# Editing a minibinder against a helix-turn-helix transcriptional regulator

The starting design was a 93-residue, four-helix minibinder modelled against a helix-turn-helix transcriptional regulator from Enterobacteriaceae.

Starting design: SEVIEDFHFLLNDMLKLFRFVLPEDAYRRIKEIIEELAKVEDPEEALELLKAIARLLRRIYERAKREEPGSDLEEHAKVMYIDAKRLYERLSS

Target: MDSYKIAYLLSRIHEIEPLVYSLSVSTDITFTEKIKKIIESDLSRNWKLMDLRDILHMSEVSIRKKLEKENNNFNALVLDIRMHHAAKMITSTEKHINSIAYDVGYTSTSYFIRNFKSYFGITPKQFSLKVKRNN

Structure prediction before any mutation:
């Protein structure tokens, strides 16, 4: 019974790769991806929706509607970008947590730690210890 | 157990990555698979699945590097592959 369950779950894992590539090889860039590239060009900036309005020459309403069509909103997108880059920095660099917080756009390390823990379920320090234990 | 906690942490991290980089339709189908994996509570089963996940992430990373160099998929898949491999090696020793 347990080996049957494991064989089933292994087969499900093998389904993930085709799903990633059957739908992600599109050459069209989404509006969300366009916004991500803008934010990533100056990650430490305290990004506001009015900044995108000015850069894109679009109203804030239009920006919100286009993101909503892609199941996103501005605040969630900024949070996603900041948290993923922070995790990448923790894994791939020797930077202190306060430097990482600044580099991803936080002016308060305590707010960064709180948001990171809410997002990933553990603190940045706990994350660092888990991913760097074996190096 | 620590194995189960670490395994579930990795699965949650994969969900957040895939939500960030994949279209909604692909994400939803993959989310269903990851949620099935998250029900595993046996450390030996989790360790075997973790090995398969590390191999999967390696293939995703290597293909993204070839076909979409510099993409979010390549960068995040690389990080996740390194994390999964290190975790597997630590827990299987």
């Amino acid at each position: 019974m347990d080996s049957y369950k494991i064989a089933y779950l292994l087969s499900r894992i093998h389904e993930i790769e085709p799903l990633v590539y059957s739908l992600s090889v599109s050459t069209d860039i989404t509006f969300t991806e366009k916004i991500k590239k803008i934010i990533e060009s100056d990650l430490s900036r305290n990004w506001k929706l009015m900044d995108l309005r000015d850069i894109l020459h679009m109203s804030e309403v239009s920006i919100r509607k286009k993101l909503e069509k892609e199941n996103n909103n501005f605040n969630a997108l900024v949070l996603d970008i900041r948290m993923h880059h922070a995790a990448k920095m923790i894994t791939s660099t020797e930077k202190h947590i306060n430097s990482i917080a600044y580099d991803v756009g936080y002016t308060s390390t305590s707010y960064f730690i709180r948001n990171f823990k809410s997002y990933f379920g553990i603190t940045p320090k706990q994350f660092s210890l888990k991913v760097k234990r074996n190096n | 157990s620590e194995v189960i906690e670490d395994f579930h942490f990795l699965l949650n991290d994969m969900l957040k990555l895939f939500r960030f980089v994949l279209p909604e339709d692909a994400y939803r189908r993959i989310k269903e698979i990851i949620e099935e994996l998250a029900k595993v509570e046996d450390p030996e089963e989790a360790l075997e699945l973790l090995k398969a996940i590390a191999r999967l992430l390696r293939r995703i990373y290597e293909r993204a590097k070839r076909e979409e160099p510099g993409s979010d998929l390549e960068e995040h898949a690389k990080v996740m592959y390194i994390d999964a491999k290190r975790l597997y090696e630590r827990l299987s020793s």

The binder's second and third helices lay along a largely hydrophobic stretch of the target, from Ile6 to Tyr21, flanked by salt bridges. Its first helix reached another surface, where binder Phe20 sat among target Lys36, Asp80, Ile81 and His84. The fourth helix touched both regions.

All structures, and every gain, loss or tie described here, were computed rather than measured. Each round edited the best design so far, called the incumbent, and was compared with it.

## Round 1: Phe20Gly, Arg29Lys, His76Glu, Asp83Ile

Binder Phe20 had shared target His84 with binder His76, while Arg29 had touched target Leu19 and Asp83 had no steady partner. There was reason to expect that these edits together made binding weaker, and they were dropped. The variant could not be placed confidently. Losing the phenylalanine ring was a plausible cause, though not an isolated one.

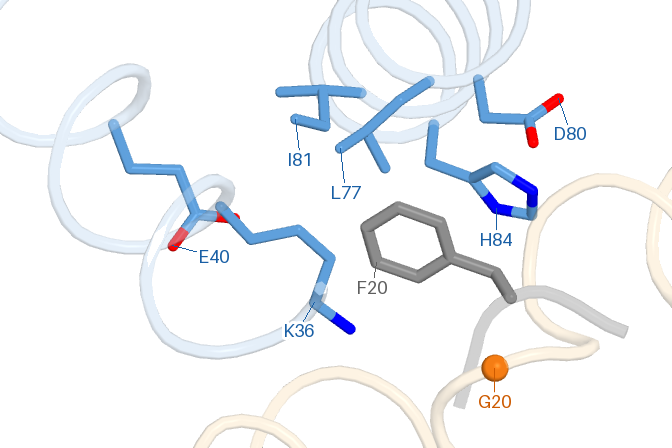
Phe20Gly laid onto the earlier pose, with the old side chain in gray, the new residue in orange and target residues, including Lys36, Asp80, Ile81 and His84, in blue. Dashes in these pictures mark polar contacts in a single prediction; only those that persist from model to model count as bonds in the text.

## Round 2: Asp13Val, Glu67Asp

Neither binder Asp13, in the first helix, nor Glu67, in the third, had made lasting contact. The variant's predicted affinity probably rose above the incumbent's, and both edits were kept. Val13 grazed target Phe120 and Phe127, binder Phe9 gained contact with target Lys130, and Asp67 stayed unengaged. Removing a charge beside two aromatic rings seemed the likelier contributor.

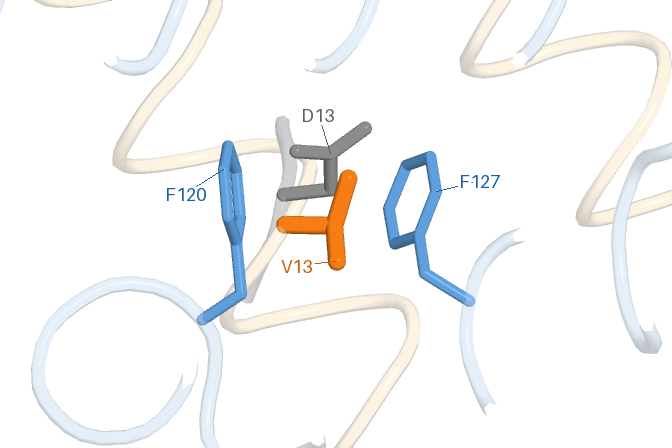
Asp13Val with target Phe120 and Phe127.

## Round 3: Asp6Asn, Lys16Arg, Phe20Asn, Leu22Ser

Binder Asp6 had paired with target Lys130, Lys16 had touched target Tyr119, Phe20 had filled its site, and loop residue Leu22 had covered target Val20. With these four edits the binder's modelled grip loosened greatly, so the incumbent stood. No reliable pose emerged. Trading two hydrophobic side chains for small polar ones may have removed too much packing.

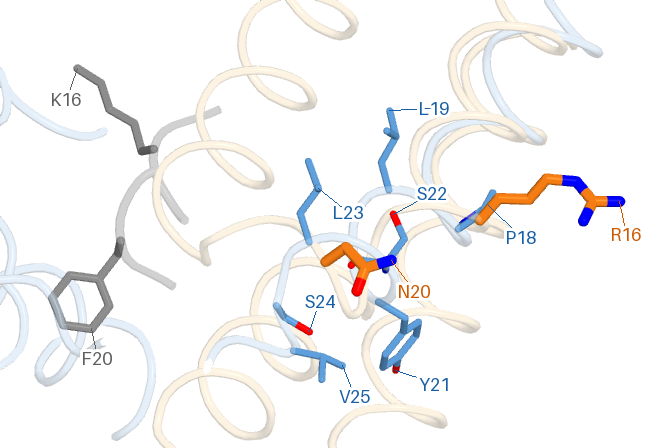
Phe20Asn and Lys16Arg laid onto the earlier pose, with target residues including Leu19, Tyr21 and Leu23.

## Round 4: Lys16Met

Binder Lys16, in the first helix, had rested against target Tyr119. The prediction gave reason to expect weaker binding, and lysine was retained. Methionine kept that contact and added target His84, but binder Phe20 lost its packing against target Asp80 as binder Arg19 gained it. That disturbance may have outweighed the new contact.

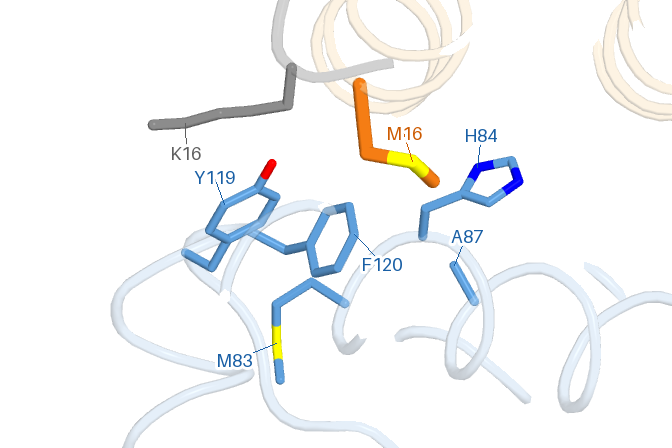
Lys16Met with target His84, Tyr119 and their neighbours.

## Round 5: Ile33Trp

Binder Ile33, in the second helix, had lain against target Arg12 and Ile16. The variant's computed affinity probably sank below the incumbent's, and it was set aside. Tryptophan added target Ile13 and a hydrogen bond to the target's Leu9 backbone. However, binder Glu36 lost target Tyr8 and binder Leu37 lost target Ile13, suggesting that the bulky ring displaced its neighbours.

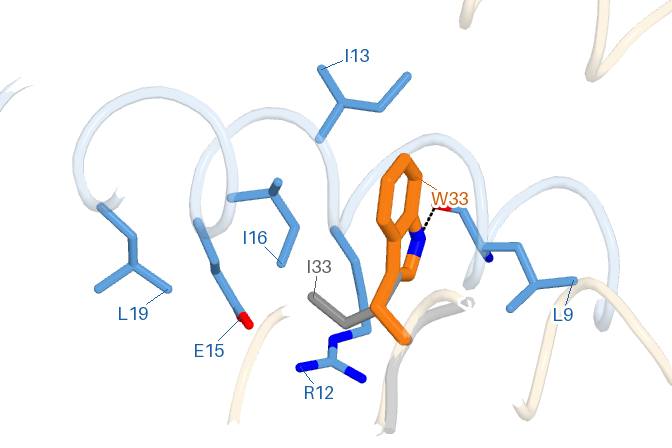
Ile33Trp with target residues including Leu9, Arg12, Ile13 and Ile16.

## Round 6: Ile30Lys, Glu45Asp

Binder Ile30 had covered target Ile16 and Leu19, while Glu45 had formed a salt bridge with target Lys5 and touched target Ile6. The pair of edits sharply loosened the predicted grip and was discarded. The binding arrangement became uncertain. Burying lysine's charge against hydrophobic residues would be costly, and the shorter aspartate might also have strained the salt bridge.

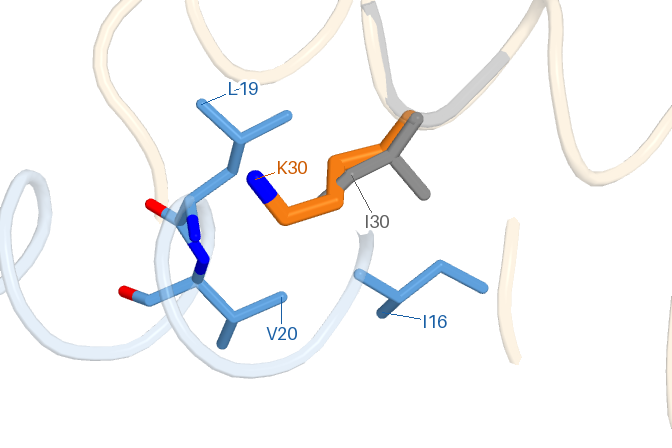
Ile30Lys with target Ile16, Leu19 and Val20.

## Round 7: Pro23Met, Arg86Glu

Binder Pro23, in a loop, had skimmed target Leu23 and Ser24, and Arg86 had brushed the target's C-terminal end. Binding was expected to be weaker with these edits, and neither was kept. Methionine remained peripheral. Glu86 formed a salt bridge with target Lys130, while binder Phe9 shifted from that lysine to target Phe120 and binder Val79 lost target Thr91. Either this rearrangement or the loss of proline's rigidity could have been responsible.

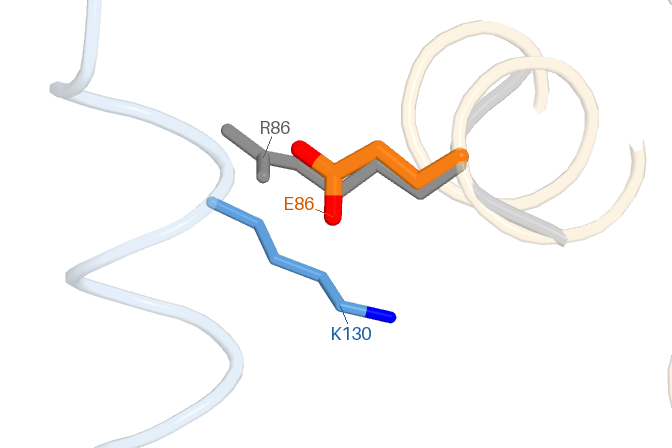
Arg86Glu with target Lys130, the old binder laid onto the new pose.

## Round 8: Glu75Asn

Binder Glu75, in the fourth helix, had leaned on target Lys88. The variant's predicted affinity probably stayed level with that of the incumbent, which remained in place. Asparagine touched the same lysine, suggesting that a charge here mattered little in this design.

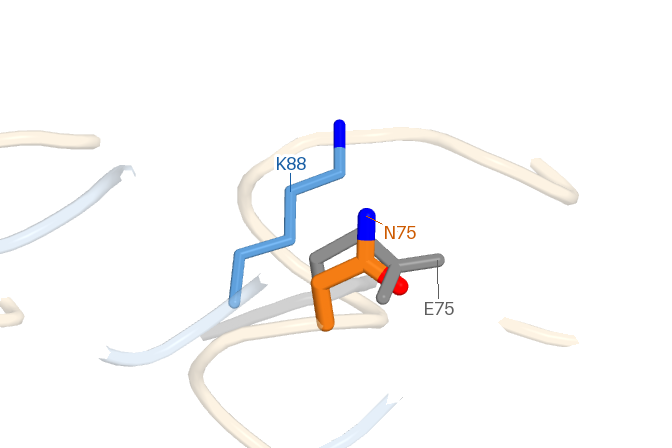
Glu75Asn with target Lys88.

## Round 9: Asp6Tyr, Ile53Val

Binder Asp6 had made a salt bridge with target Lys130, and Ile53 had met target Ile13. So altered, the binder had a looser modelled grip and was not carried forward. Valine preserved its contact, but tyrosine found no stable partner, and binder Phe9 again left target Lys130 for Phe120. The lost charge pair offered one explanation, although valine's smaller size could have contributed.

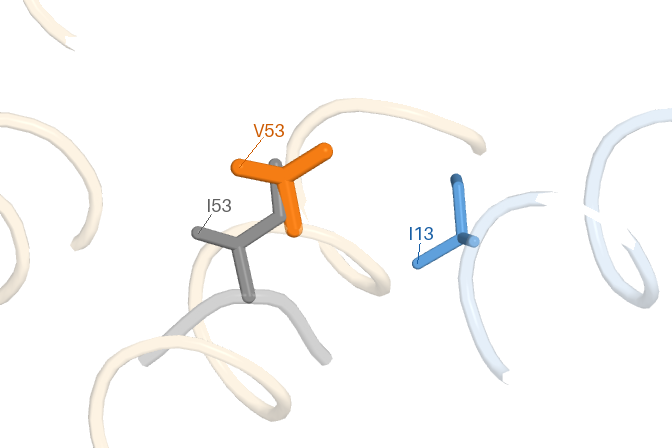
Ile53Val with target Ile13.

## Round 10: Asn12Val, Ile30Tyr

Binder Asn12 had hydrogen-bonded to the backbone of target Phe120, and Ile30 had spanned target Ile16 and Leu19. There was reason to expect that the edits weakened binding, so both were dropped. Valine touched target Phe120 but could not supply the hydrogen bond. Tyrosine retained only target Ile16, and binder Phe18 lost target Val20. New contacts elsewhere apparently did not compensate.

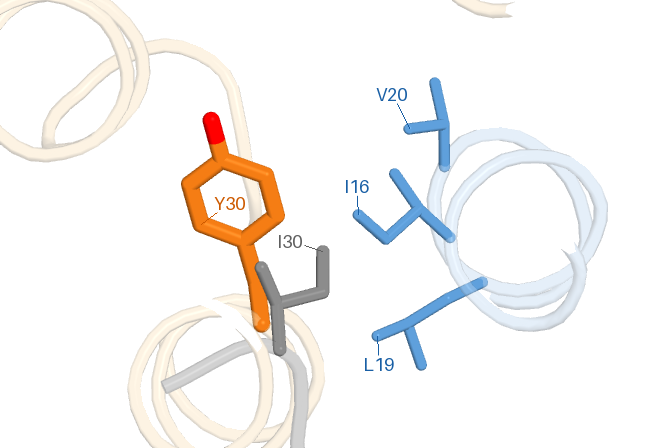
Ile30Tyr with target Ile16, Leu19 and Val20.

## Round 11: Phe18Tyr, Phe20Asn, Ile30Val, Ile33Tyr

Binder Phe18, Ile30 and Ile33 had clustered around target Ile16, while Phe20 had occupied the site beside target Ile81. The variant's computed affinity probably fell far below the incumbent's, and it was discarded. Without a dependable pose the cause stayed open, but the edits both removed the Phe20 ring and brought hydroxyl groups into a hydrophobic cluster.

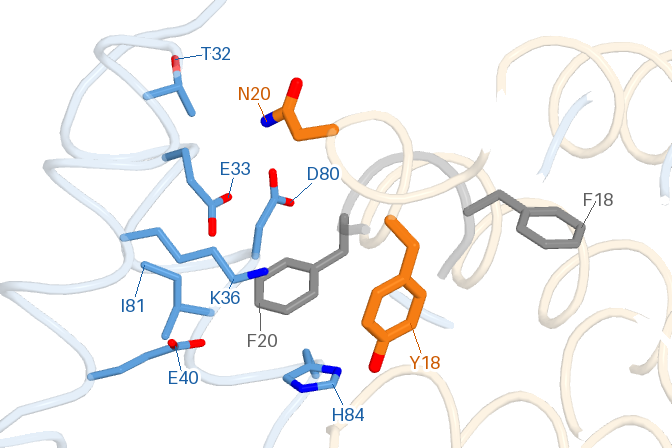
Phe20Asn and Phe18Tyr laid onto the earlier pose, with target residues including Lys36, Asp80, Ile81 and His84.

## Round 12: Leu37Tyr, Val40Tyr, His76Tyr, Lys78Glu

Binder Leu37 had contacted target Leu9 and Ile13, Val40 had grazed target Lys5 and Leu9, and His76 had hydrogen-bonded to target His84. Binder Lys78 had no regular partner. These edits left the predicted grip much looser, and the incumbent stayed. The variant's position could not be settled; three tyrosines may have been too bulky for the interface.

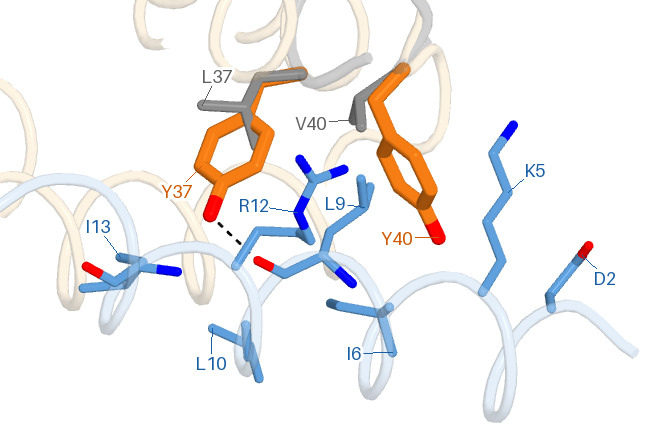
Leu37Tyr and Val40Tyr with target residues including Lys5, Leu9 and Ile13.

## Round 13: Leu17Phe

Binder Leu17, in the first helix, had touched only target Phe120. There was reason to expect that the edit made binding much stronger, and the variant became the incumbent. Phenylalanine kept that contact and reached target His84 and Ala87. Binder Lys16, Val79 and Ile82 also gained contacts, with target Phe120, Lys88 and Thr91 respectively. The ring likely filled spare room and helped seat the first and fourth helices.

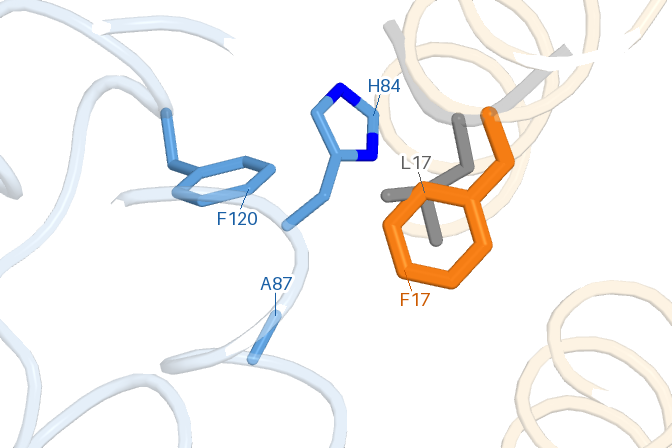
Leu17Phe with target His84, Ala87 and Phe120.

## Round 14: Phe20Leu

Binder Phe20 had nestled among target Lys36, Asp80, Ile81 and His84. The variant's predicted affinity probably sank far below the incumbent's, so phenylalanine stayed. Leucine held target Asp80 and His84 but missed Lys36 and Ile81. This single edit suggested that hydrophobicity alone was insufficient, and that the site needed the ring's reach and flat surface.

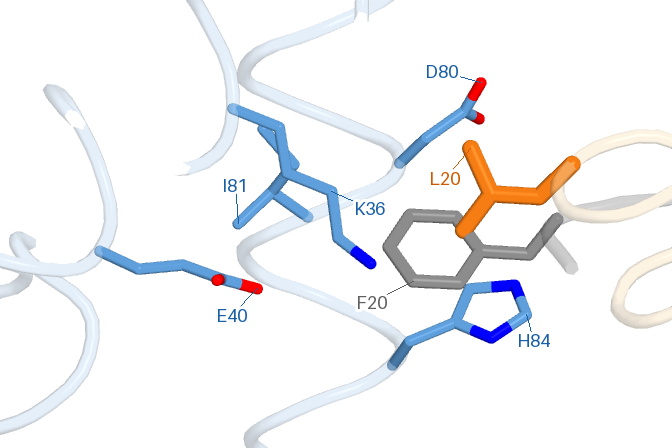
Phe20Leu with target Lys36, Glu40, Asp80, Ile81 and His84.

## Round 15: Asp72Arg

Binder Asp72, in the fourth helix, had paired with target Lys36 while lying near target Glu33 and Glu40. Reversing its charge tightened the modelled grip, and the edit was carried forward. Arginine formed salt bridges with both glutamates and lay against the lysine. Turning repulsion from the acidic pair into attraction probably outweighed the cost of a positive neighbour.

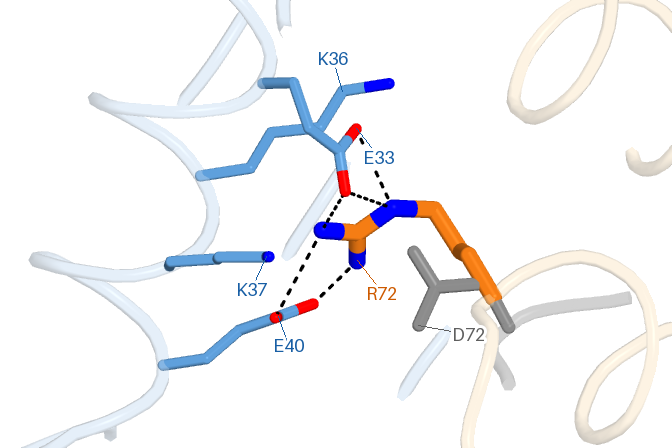
Asp72Arg with target Glu33, Lys36, Lys37 and Glu40.

## Round 16: Leu49Tyr, Asp67Glu, His76Glu, Asp83Ile

Binder Leu49 had covered target Leu9, Leu10 and Ile13, and His76 had touched target His84. Binder Asp83 had hydrogen-bonded to target Thr91 and met target Val131, while Asp67 had been unengaged. The edits were expected to strengthen binding, and all were kept.

Tyr49 extended to target Ile6. Glu76 made a hydrogen bond to target His84 and a salt bridge with target Lys88. Ile83 gave up the hydrogen bond but added target Phe127, and the restored Glu67 remained free. Broader packing and charge pairing may both have helped, but no edit was isolated. His76Glu and Asp83Ile had also appeared in round 1, pointing suspicion there toward their companions.

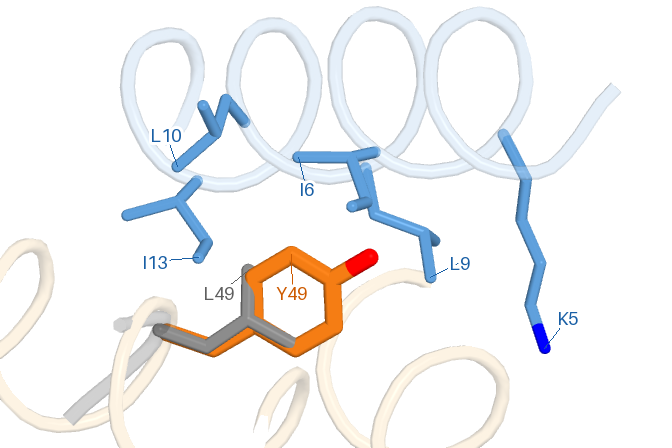
Leu49Tyr with target Lys5, Ile6, Leu9, Leu10 and Ile13.

## Round 17: Arg19Lys, Ile60Val

Binder Arg19 had formed a salt bridge with target Asp80, and Ile60 had rested on target Glu17, Val20 and Tyr21. The variant's computed affinity probably stayed level, and the incumbent was retained. Lysine lost the bridge, while valine kept only target Glu17 and a backbone hydrogen bond to target Tyr21. The contacts did not explain why these losses cost so little.

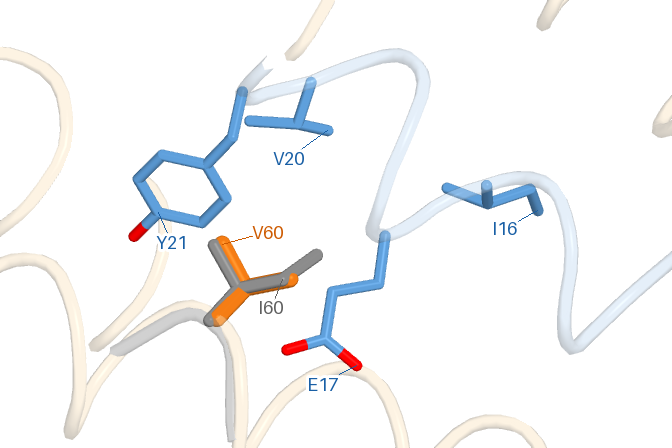
Ile60Val with target Ile16, Glu17, Val20 and Tyr21.

## The final design

The best design came from round 16 and was predicted to bind far better than the start. It carried Asp13Val, Leu17Phe, Leu49Tyr, Asp72Arg, His76Glu and Asp83Ile.

Final design: SEVIEDFHFLLNVMLKFFRFVLPEDAYRRIKEIIEELAKVEDPEEALEYLKAIARLLRRIYERAKREEPGSRLEEEAKVMYIIAKRLYERLSS

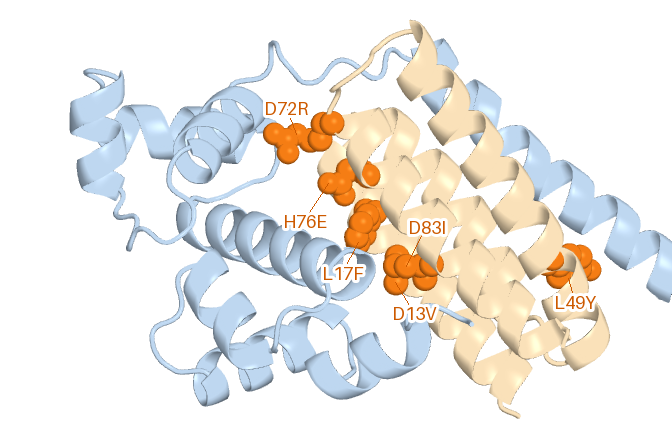
The final complex, with the target in pale blue, the binder in pale orange and side chains that differ from the start as orange spheres.

## What this target wants from a binder

The predictions most clearly favored phenylalanine at binder positions 17 and 20, both against target His84; leucine did far worse at either. They also favored arginine at binder position 72, facing target Glu33 and Glu40, lysine over methionine at 16, and isoleucine over tryptophan at 33.

Along the target's N-terminal hydrophobic stretch, the favored design kept binder Phe18, Ile30, Ile33 and Leu37. Support for binder Val13, Tyr49 and Ile83 against nonpolar surfaces, and for Glu76 beside target Lys88, came only from combined edits. So did the case for preserving the salt bridge of binder Asp6 and the hydrogen bond of binder Asn12.

The predictions disfavored every variant that shrank binder position 20, put a charge at 30, or placed large aromatics at 30, 33 or 37. Extra bulk appeared to pay where it reached more of the target while leaving neighbouring contacts intact.